Designing a minibinder for a Streptomyces SsgA family regulator

The surface covered on this SsgA family sporulation and cell division regulator runs from a largely hydrophobic helix near its C-terminus, across neighbouring strands, to a glycine-rich loop. Acidic side chains dot its edges. The binder is a helical protein of 64 residues.

Target sequence: MTSNDGCLTQVPGDRLVPWSSAQRTEQTMDQHREHAARSADRSPVAGPSETVRHDVWVWLAPAGTLRIAVRARFDYDRADPCAVRVSFCLPHQRQVTWIFARDLLADGLYFPVGAGDIHIAPEGGPAGKNTRIILRPPSGAALIEVRRAPVRDFLRATERLVPRGQEEIDIDAFLKECVQEG

Starting binder: MNKYFKYIMFFFYQYGPILGKSRKEIVEKFRKYLKDEVHLSDKVIEEIVEFLYEILDRLEKLKQ

A model of the two together, with the target as the first chain:
């Protein structure tokens, strides 16, 4: 499984366990973070129109604890057009990154969705303004609450870069990253 | 087909290589994912599963 400091890493104290960031890895054998989807740096030369980055405040409740307000950085890169990376800035300068399918996050603003370790749903009644994200790493679940509008604004910016449904996927590149990470 | 590969890519993001190491375990979790979370018909699921076997074969070759 993995990491890392970029991907899947265990944070003492706050207990979010990323995929890892990789999962991935690390915890395994991280160096990560990401592959396959860890494409955090697949394109070192990127102009302003190649990426989208928004900072959004969220409430984070590690399993069994009171919630805290943290800054979450949402990142999108046209080189990995189906994924969104969310990095949670935790106390003591630690950072944990999760990768979301863009379509999962977009749909989860309006309908309950999710599989495996990530579940996303709107919170509240017809006038609900929040989104609930549940992350279920092996070390325990974490609950995230975030306002819908800033996430929607981020997603709209990503859609200006790559509209939903027009993502181009490079299968060979994805598979090579999967192997290199392991 | 990009549409089918997208399902495989999202499955790997969410379950990763951490889930079951045997081919059989991976395929069974993938079917359940497509049925229960993506809500695809059994016929479409089996088409995508055939593509997953090809992807797993390619991964094994790349590791060699």
């Amino acid at each position: 499984m993995t990491s890392n400091d970029g991907c899947l890493t265990q944070v003492p104290g706050d207990r979010l366990v990323p995929w890892s960031s990789a999962q991935r890895t690390e915890q395994t054998m991280d160096q990560h973070r990401e592959h396959a989807a860890r494409s955090a740096d697949r394109s070192p030369v990127a102009g302003p129109s190649e990426t989208v980055r928004h900072d959004v405040w969220v409430w984070l409740a590690p399993a069994g604890t009171l919630r805290i307000a943290v800054r979450a950085r949402f990142d999108y890169d046209r080189a990995d057009p189906c994924a969104v990376r969310v990095s949670f800035c935790l106390p003591h300068q630690r950072q944990v990154t999760w990768i979301f399918a863009r379509d999962l996050l977009a749909d989860g603003l309006y309908f309950p969705v999710g599989a495996g370790d990530i579940h996303i749903a709107p919170e509240g009644g017809p006038a609900g303004k929040n989104t609930r994200i549940i992350l279920r790493p092996p070390s325990g679940a974490a609950l995230i609450e975030v306002r819908r509008a800033p996430v929607r604004d981020f997603l709209r910016a990503t859609e200006r870069l790559v509209p939903r449904g027009q993502e181009e996927i490079d299968i060979d590149a994805f598979l090579k990253e999967c192997v290199q990470e392991g | 087909m990009n549409k089918y590969f997208k399902y495989i890519m999202f499955f790997f993001y969410q379950y990763g290589p951490i889930l079951g190491k045997s081919r059989k375990e991976i395929v069974e979790k993938f079917r359940k994912y497509l049925k229960d979370e993506v809500h695809l018909s059994d016929k479409v699921i089996e088409e995508i599963v055939e593509f997953l076997y090809e992807i797993l074969d390619r991964l094994e070759k790349l590791k060699q």

At the start, the binder's first helix lays Phe5, Met9, Phe10, Phe12 and Tyr13 over a patch that includes the target's Cys82, Ala101, Ile169 and Phe174. Its fourth helix rests on the target's Leu175 and Val179. Every structure and every verdict on binding here comes from prediction, not measurement. Mutations are always in the binder, and each design is built on and compared with the best so far, called the template.

1. What do P17I and R58Y do together? Pro17 has no stable contact, while Arg58 forms a salt bridge with the target's Asp172 and leans on Leu175. Predicted binding is reduced, and the template stays. The design cannot be placed reliably on the target. Tyrosine cannot supply the salt bridge, which may matter, but the proline change could also be responsible.

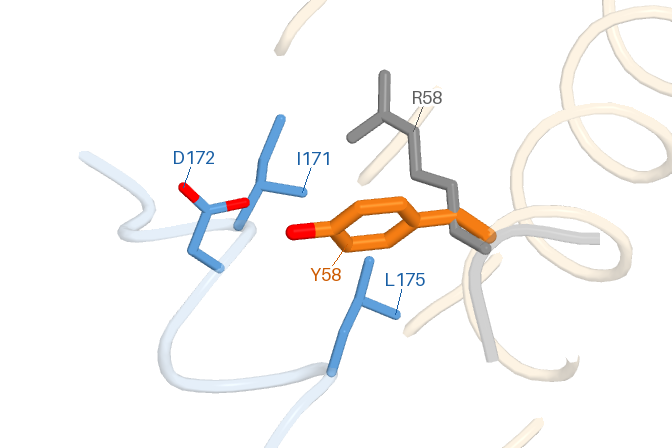
R58Y beside the target's Ile171, Asp172 and Leu175, with the old side chain gray, the new one orange and target residues blue. Only one of the repeated predictions is pictured each time, with dashes for its possible hydrogen bonds; the discussion ignores those that don't recur across predictions.

2. What happens with Y13R alone? Tyr13 hydrogen bonds to the target's Asp80 and lies against Ala83, Ile99 and Phe174. Predicted binding is improved, making this the template. The binder shifts, and Arg13 forms a salt bridge with Asp80 while still touching Phe174. Binder Phe10 now reaches the target's Ala83. The charge pairing probably outweighs both the lost ring contacts and the nearby positive charge of target Arg85.

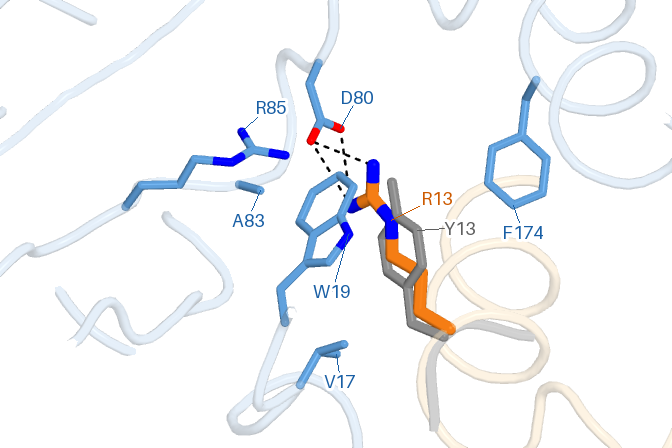
Y13R near the target's Asp80, Ala83, Arg85 and Phe174.

3. How do K3Q, R13S and Y33W fare? Lys3 and Tyr33 make no lasting contact, whereas Arg13 holds the target's Asp80 and touches Phe174. Predicted binding is greatly reduced, and the mutations are dropped. No dependable pose emerges. Serine is short and uncharged, so losing the salt bridge is a plausible cause, though the other mutations may contribute.

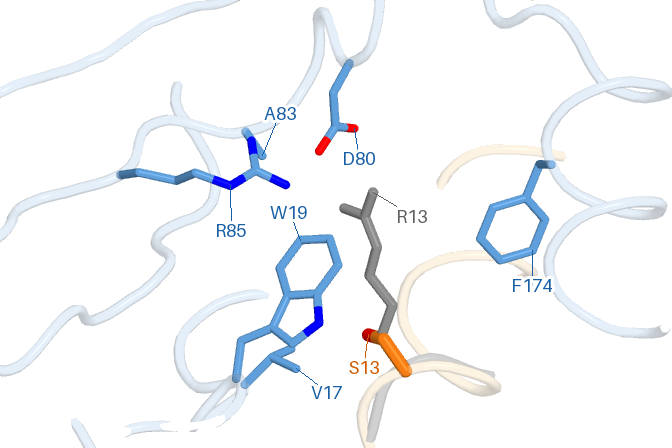
R13S with the target's Asp80, Ala83, Arg85 and Phe174.

4. What follows from D36S and E37N? Neither acidic residue has a steady partner in the template. The pair gives improved predicted binding and is carried forward. In a shifted pose, Ser36 hydrogen bonds to the backbone of target Gly116, and Asn37 grazes Gly114. Binder Tyr33 settles on the target's Ala115 and Gly116, and binder Gln14 bonds to the backbone of Asp117. Shedding negative charge may ease the approach to this loop, which carries an aspartate of its own.

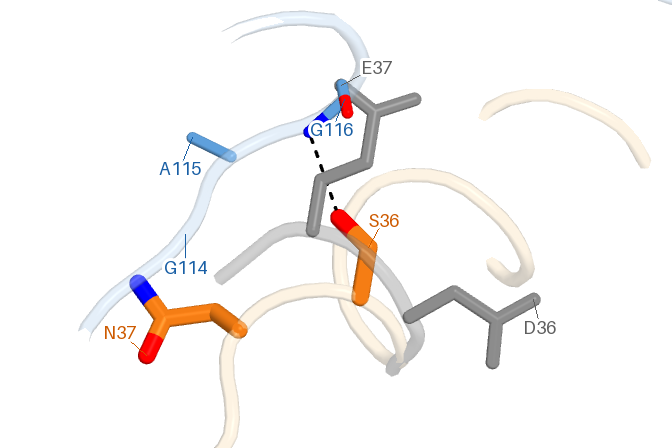
D36S and E37N beside the target's Gly114, Ala115 and Gly116.

5. What about I18D, H39Y and K63F? Ile18 has no regular partner, His39 rests on the target's Phe111, and Lys63 on Val179. This design has reduced predicted binding and is set aside. Phe63 still meets Val179 and Asp18 finds no partner, but Tyr39 leaves Phe111. As the binder moves, its Gln14 loses hydrogen bonds to the target's Ala115 and Asp117. Weaker attachment along that loop may explain the result.

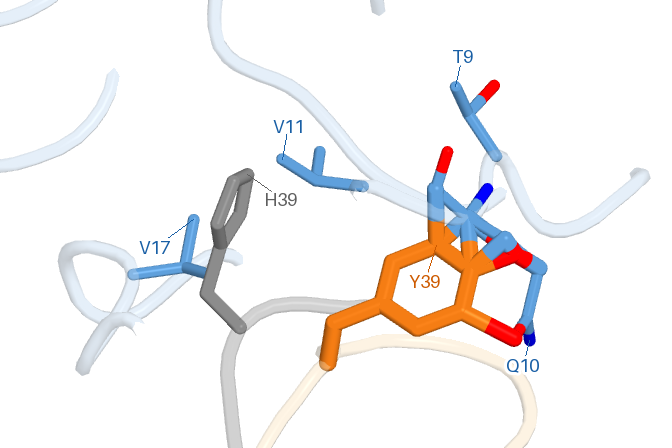
H39Y with the target's Thr9, Gln10, Val11 and Val17.

6. Where do N2I, F12Y and L59A lead? Asn2 brushes the target's Ile169 and Ile171, Phe12 sits on Phe174, and Leu59 on Leu175. Predicted binding is reduced, so the template is retained. The pose changes and gains contacts: Ile2 lies on Ile169, Tyr12 adds Cys178 and a hydrogen bond to Glu181, and binder Lys6 pairs with target Glu167. Ala59, however, only skims Leu175 and Val179. The lost hydrophobic bulk may cost more than the additions repay.

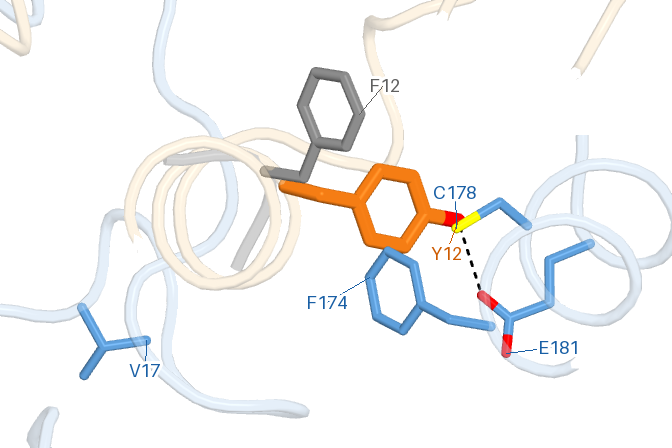
F12Y near the target's Phe174, Cys178 and Glu181.

7. What is the effect of N2E, V38P and H39L? Asn2 lightly touches the target's Ile169 and Ile171, Val38 grazes Pro112, and His39 lies on Phe111. With predicted binding improved, this design becomes the template. Glu2 remains marginal, but in the adjusted pose Pro38 fits against Pro112 and Val113, and Leu39 against Asp107, Phe111 and Val113. Binder Ser36 gains a backbone hydrogen bond with target Gly114. Proline may steady the binder's loop while leucine covers the hydrophobic patch, though their shares cannot be separated.

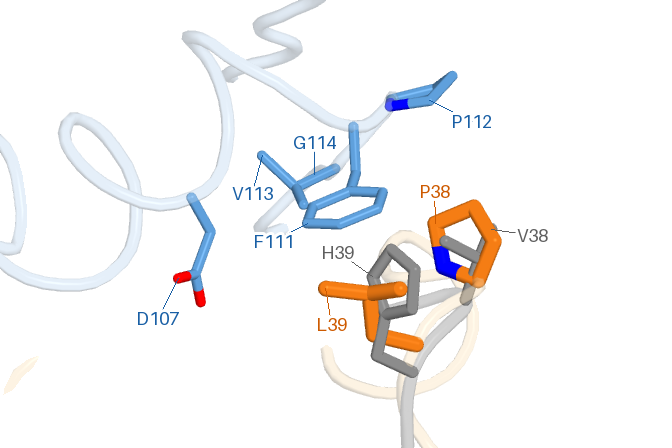
V38P and H39L with the target's Asp107, Phe111, Pro112, Val113 and Gly114.

8. How does the template respond to M1N, K3E, Q14M and G16P? Of the old residues, only Gln14 has stable contacts, touching the target's Arg15 and Asp117 and bonding to the backbone of Ala115 and Asp117. Predicted binding is improved, and all four are kept. Met14 trades those bonds for packing on Gly116, Asp117 and Ile118. Binder Lys6 gains a salt bridge with target Glu167, and binder Leu19 reaches Cys178. Asn1 and Pro16 have no steady contact, and Glu3 sits near the like charge of target Asp103. The contacts single out no one cause.

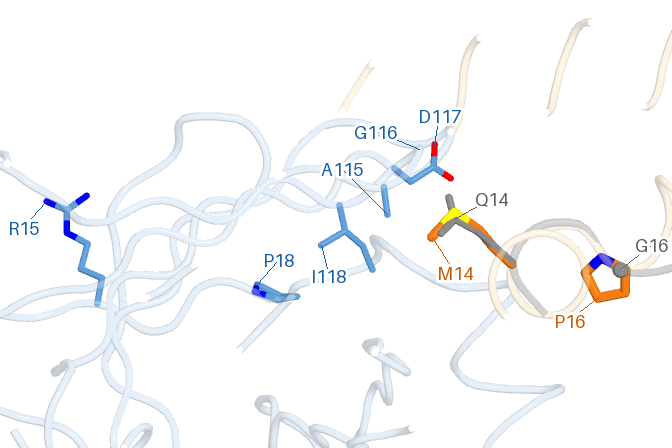
Q14M and G16P, with the target's Ala115, Gly116, Asp117 and Ile118.

9. What does M9N do by itself? Met9 lies between the target's Cys82 and Phe174. Predicted binding is sharply reduced, and methionine stays. Asn9 touches Phe174 but loses Cys82. The binder shifts, parting its Phe5 from target Leu175, its Arg13 from Phe174 and its Tyr15 from Asp117. A short polar amide probably cannot fill this hydrophobic site, and the disturbance spreads along the helix.

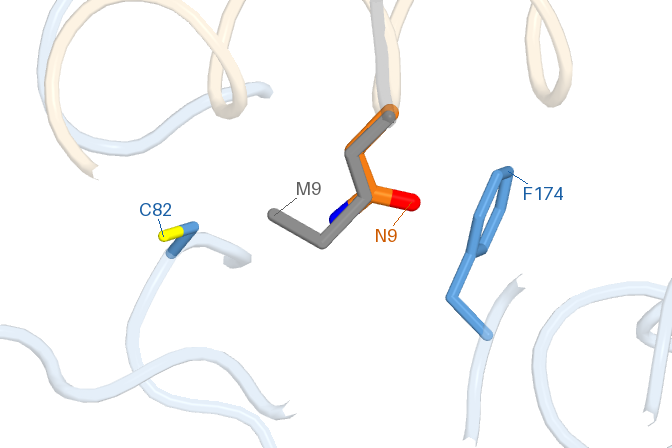
M9N beside the target's Cys82 and Phe174.

10. What comes of E2V, F10I, S36I and N37I? Glu2 skims the target's Glu167 and Ile169, and Phe10 covers Cys82, Ala83, Phe100 and Ala101. Ser36 hydrogen bonds to Gly114 and Gly116, while Asn37 lies on Val113 and Gly114. The design is discarded, its predicted binding much reduced. Val2 rests on Ile169, but Ile10 misses Phe100, Ile36 touches the loop without hydrogen bonding, and Ile37 hardly reaches Gly114. In the new pose, binder Pro38 and Leu39 lose target Pro112 and Phe111. Branched side chains seem a poor substitute for the ring, the small polar residues, or both.

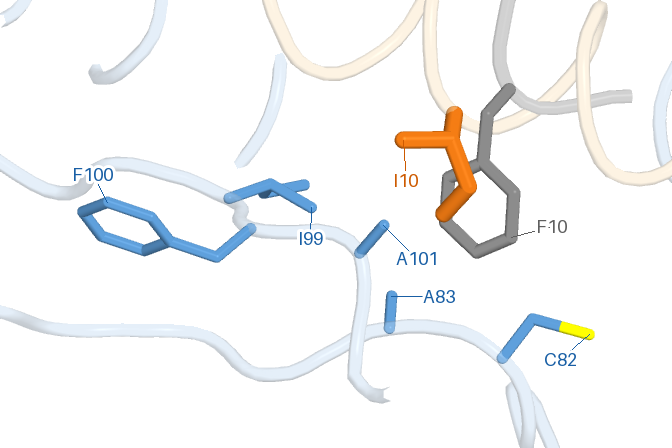
F10I with the target's Cys82, Ala83, Phe100 and Ala101.

11. Do S41N and F51Y make a difference? Neither Ser41 nor Phe51 has a lasting target contact. Predicted binding is essentially unchanged, and the template stands. Asn41 stays clear, and Tyr51 just brushes the target's Ile171. Both positions are probably too peripheral for such conservative swaps to matter.

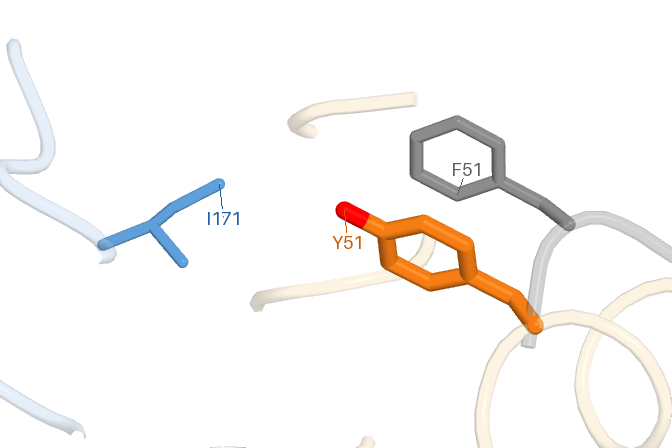
F51Y near the target's Ile171.

12. What happens with L19Y, Y33L and L39F? Leu19 touches the target's Cys178, Tyr33 covers Ala115 and Gly116 with a backbone hydrogen bond to the latter, and Leu39 meets Asp107, Phe111 and Val113. Predicted binding is reduced by a wide margin, and none is kept. The binder is displaced: Tyr19 loses its contact, Leu33 moves to target Trp19, and Phe39 to target Gln10 and Val11. As with Tyr39, a six-membered ring may fit poorly beside Phe111, but neither was tested alone.

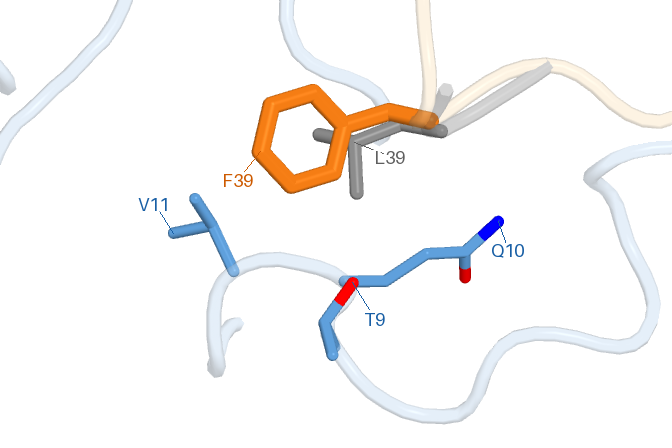
L39F with the target's Thr9, Gln10 and Val11.

13. How do F12I and K63R compare? Phe12 rests on the target's Phe174 and Lys63 on Val179. They leave predicted binding about unchanged and are not adopted. Ile12 and Arg63 keep the same partners, suggesting that position 12 needs no ring and that either long basic side chain serves at 63.

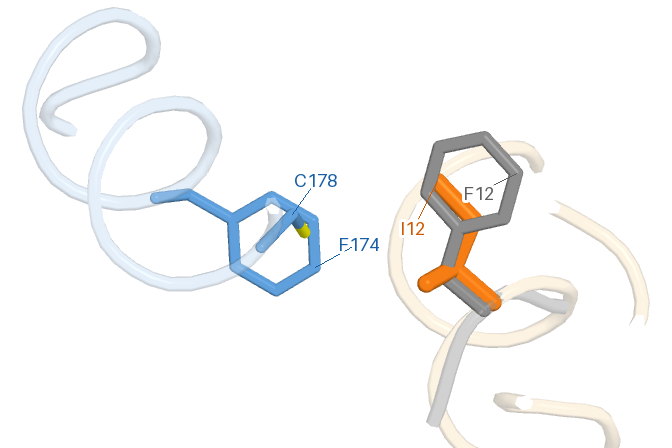
F12I beside the target's Phe174 and Cys178.

14. What do E2Q and Y33F bring? Glu2 grazes the target's Glu167 and Ile169, while Tyr33 lies over Ala115 and Gly116 and bonds to the latter through its backbone. Predicted binding is virtually unchanged, so the template carries on. Gln2 hydrogen bonds to the backbone of Ile169. Phe33 keeps the packing but not the backbone bond. The tyrosine hydroxyl appears dispensable, although small gains and losses could be cancelling.

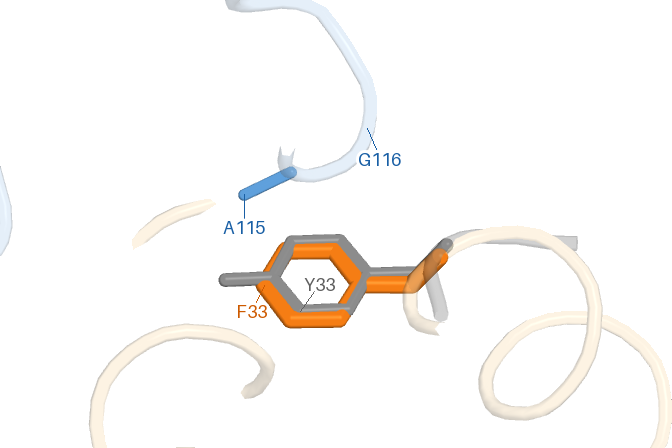
Y33F over the target's Ala115 and Gly116.

15. What results from E3L, R13A, S36N and L39F? Glu3 sits near the target's Asp103, Arg13 pairs with Asp80, Ser36 bonds to Gly114 and Gly116, and Leu39 lies against Asp107, Phe111 and Val113. Greatly reduced predicted binding rules this design out. Its position on the target is uncertain, so new contacts cannot be read. Shortening Arg13 and placing phenylalanine at 39 both recur from earlier setbacks, making them likely but unproven causes.

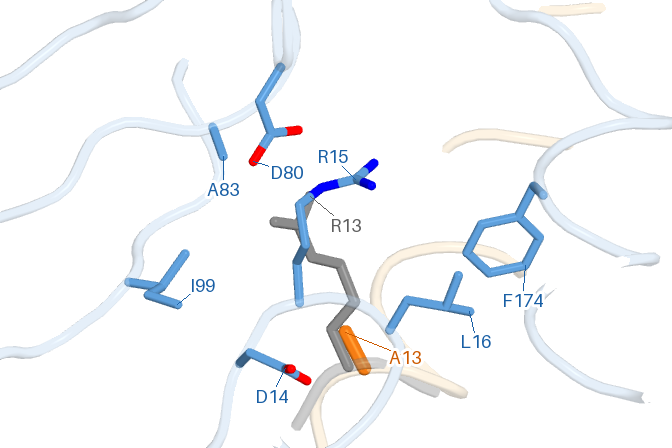
R13A with the target's Asp80, Ala83, Ile99 and Phe174.

16. How do M14Q, S22E, I48N and K63R fare? Met14 lies along the target's Gly116, Asp117 and Ile118, and Lys63 on Val179. Ser22 and Ile48 have no steady partners. Predicted binding is roughly unchanged, and the template remains. Gln14 restores hydrogen bonds to the backbone of Ala115 and Asp117, Arg63 keeps Val179, and Glu22 and Asn48 stay clear. Position 14 seems to accept either chemistry, so methionine alone is unlikely to explain the gain in design 8.

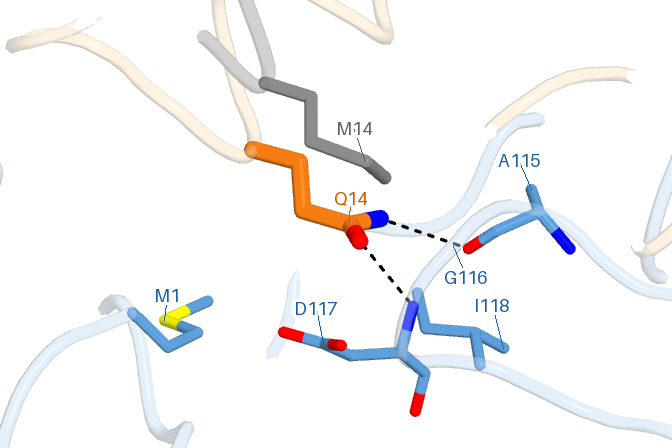
M14Q beside the target's Ala115, Gly116, Asp117 and Ile118.

The best overall is design 8, with a confidently modelled interface and predicted binding far better than at the start. It carries M1N, N2E, K3E, Y13R, Q14M, G16P, D36S, E37N, V38P and H39L.

Final binder: NEEYFKYIMFFFRMYPPILGKSRKEIVEKFRKYLKSNPLLSDKVIEEIVEFLYEILDRLEKLKQ

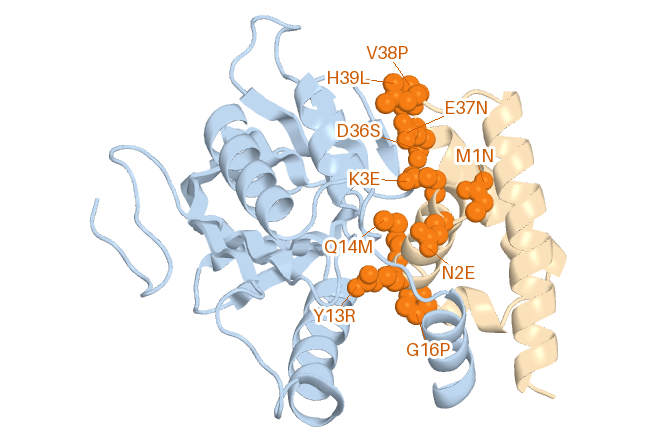
The final complex, with the target pale blue, the binder pale orange and side chains that differ from the start as orange spheres.

The predictions favor a first helix that brings hydrophobic side chains to the target's Cys82 and Phe174 and a positive charge to its Asp80. The clearest evidence, from single mutations, supports methionine over asparagine at binder position 9 and arginine over tyrosine at 13. Binder Phe5 and Phe10 extend the hydrophobic face, and Lys6 pairs with the target's Asp103 and Glu167.

Along the target's loop from Phe111 to Gly116, grouped mutations point to tyrosine or phenylalanine at binder position 33, small uncharged polar residues at 36 and 37, proline at 38 and leucine at 39. On the target's C-terminal helix, the favored designs keep binder Leu59 against Leu175 and Arg58 paired with Asp172. Binder positions 2, 12, 14 and 63 allow some choice.

The predictions argue against a short polar residue at 9 and, less directly, against small residues at 13 or 59, isoleucine at 10, 36 and 37 together, and tyrosine or phenylalanine at 39.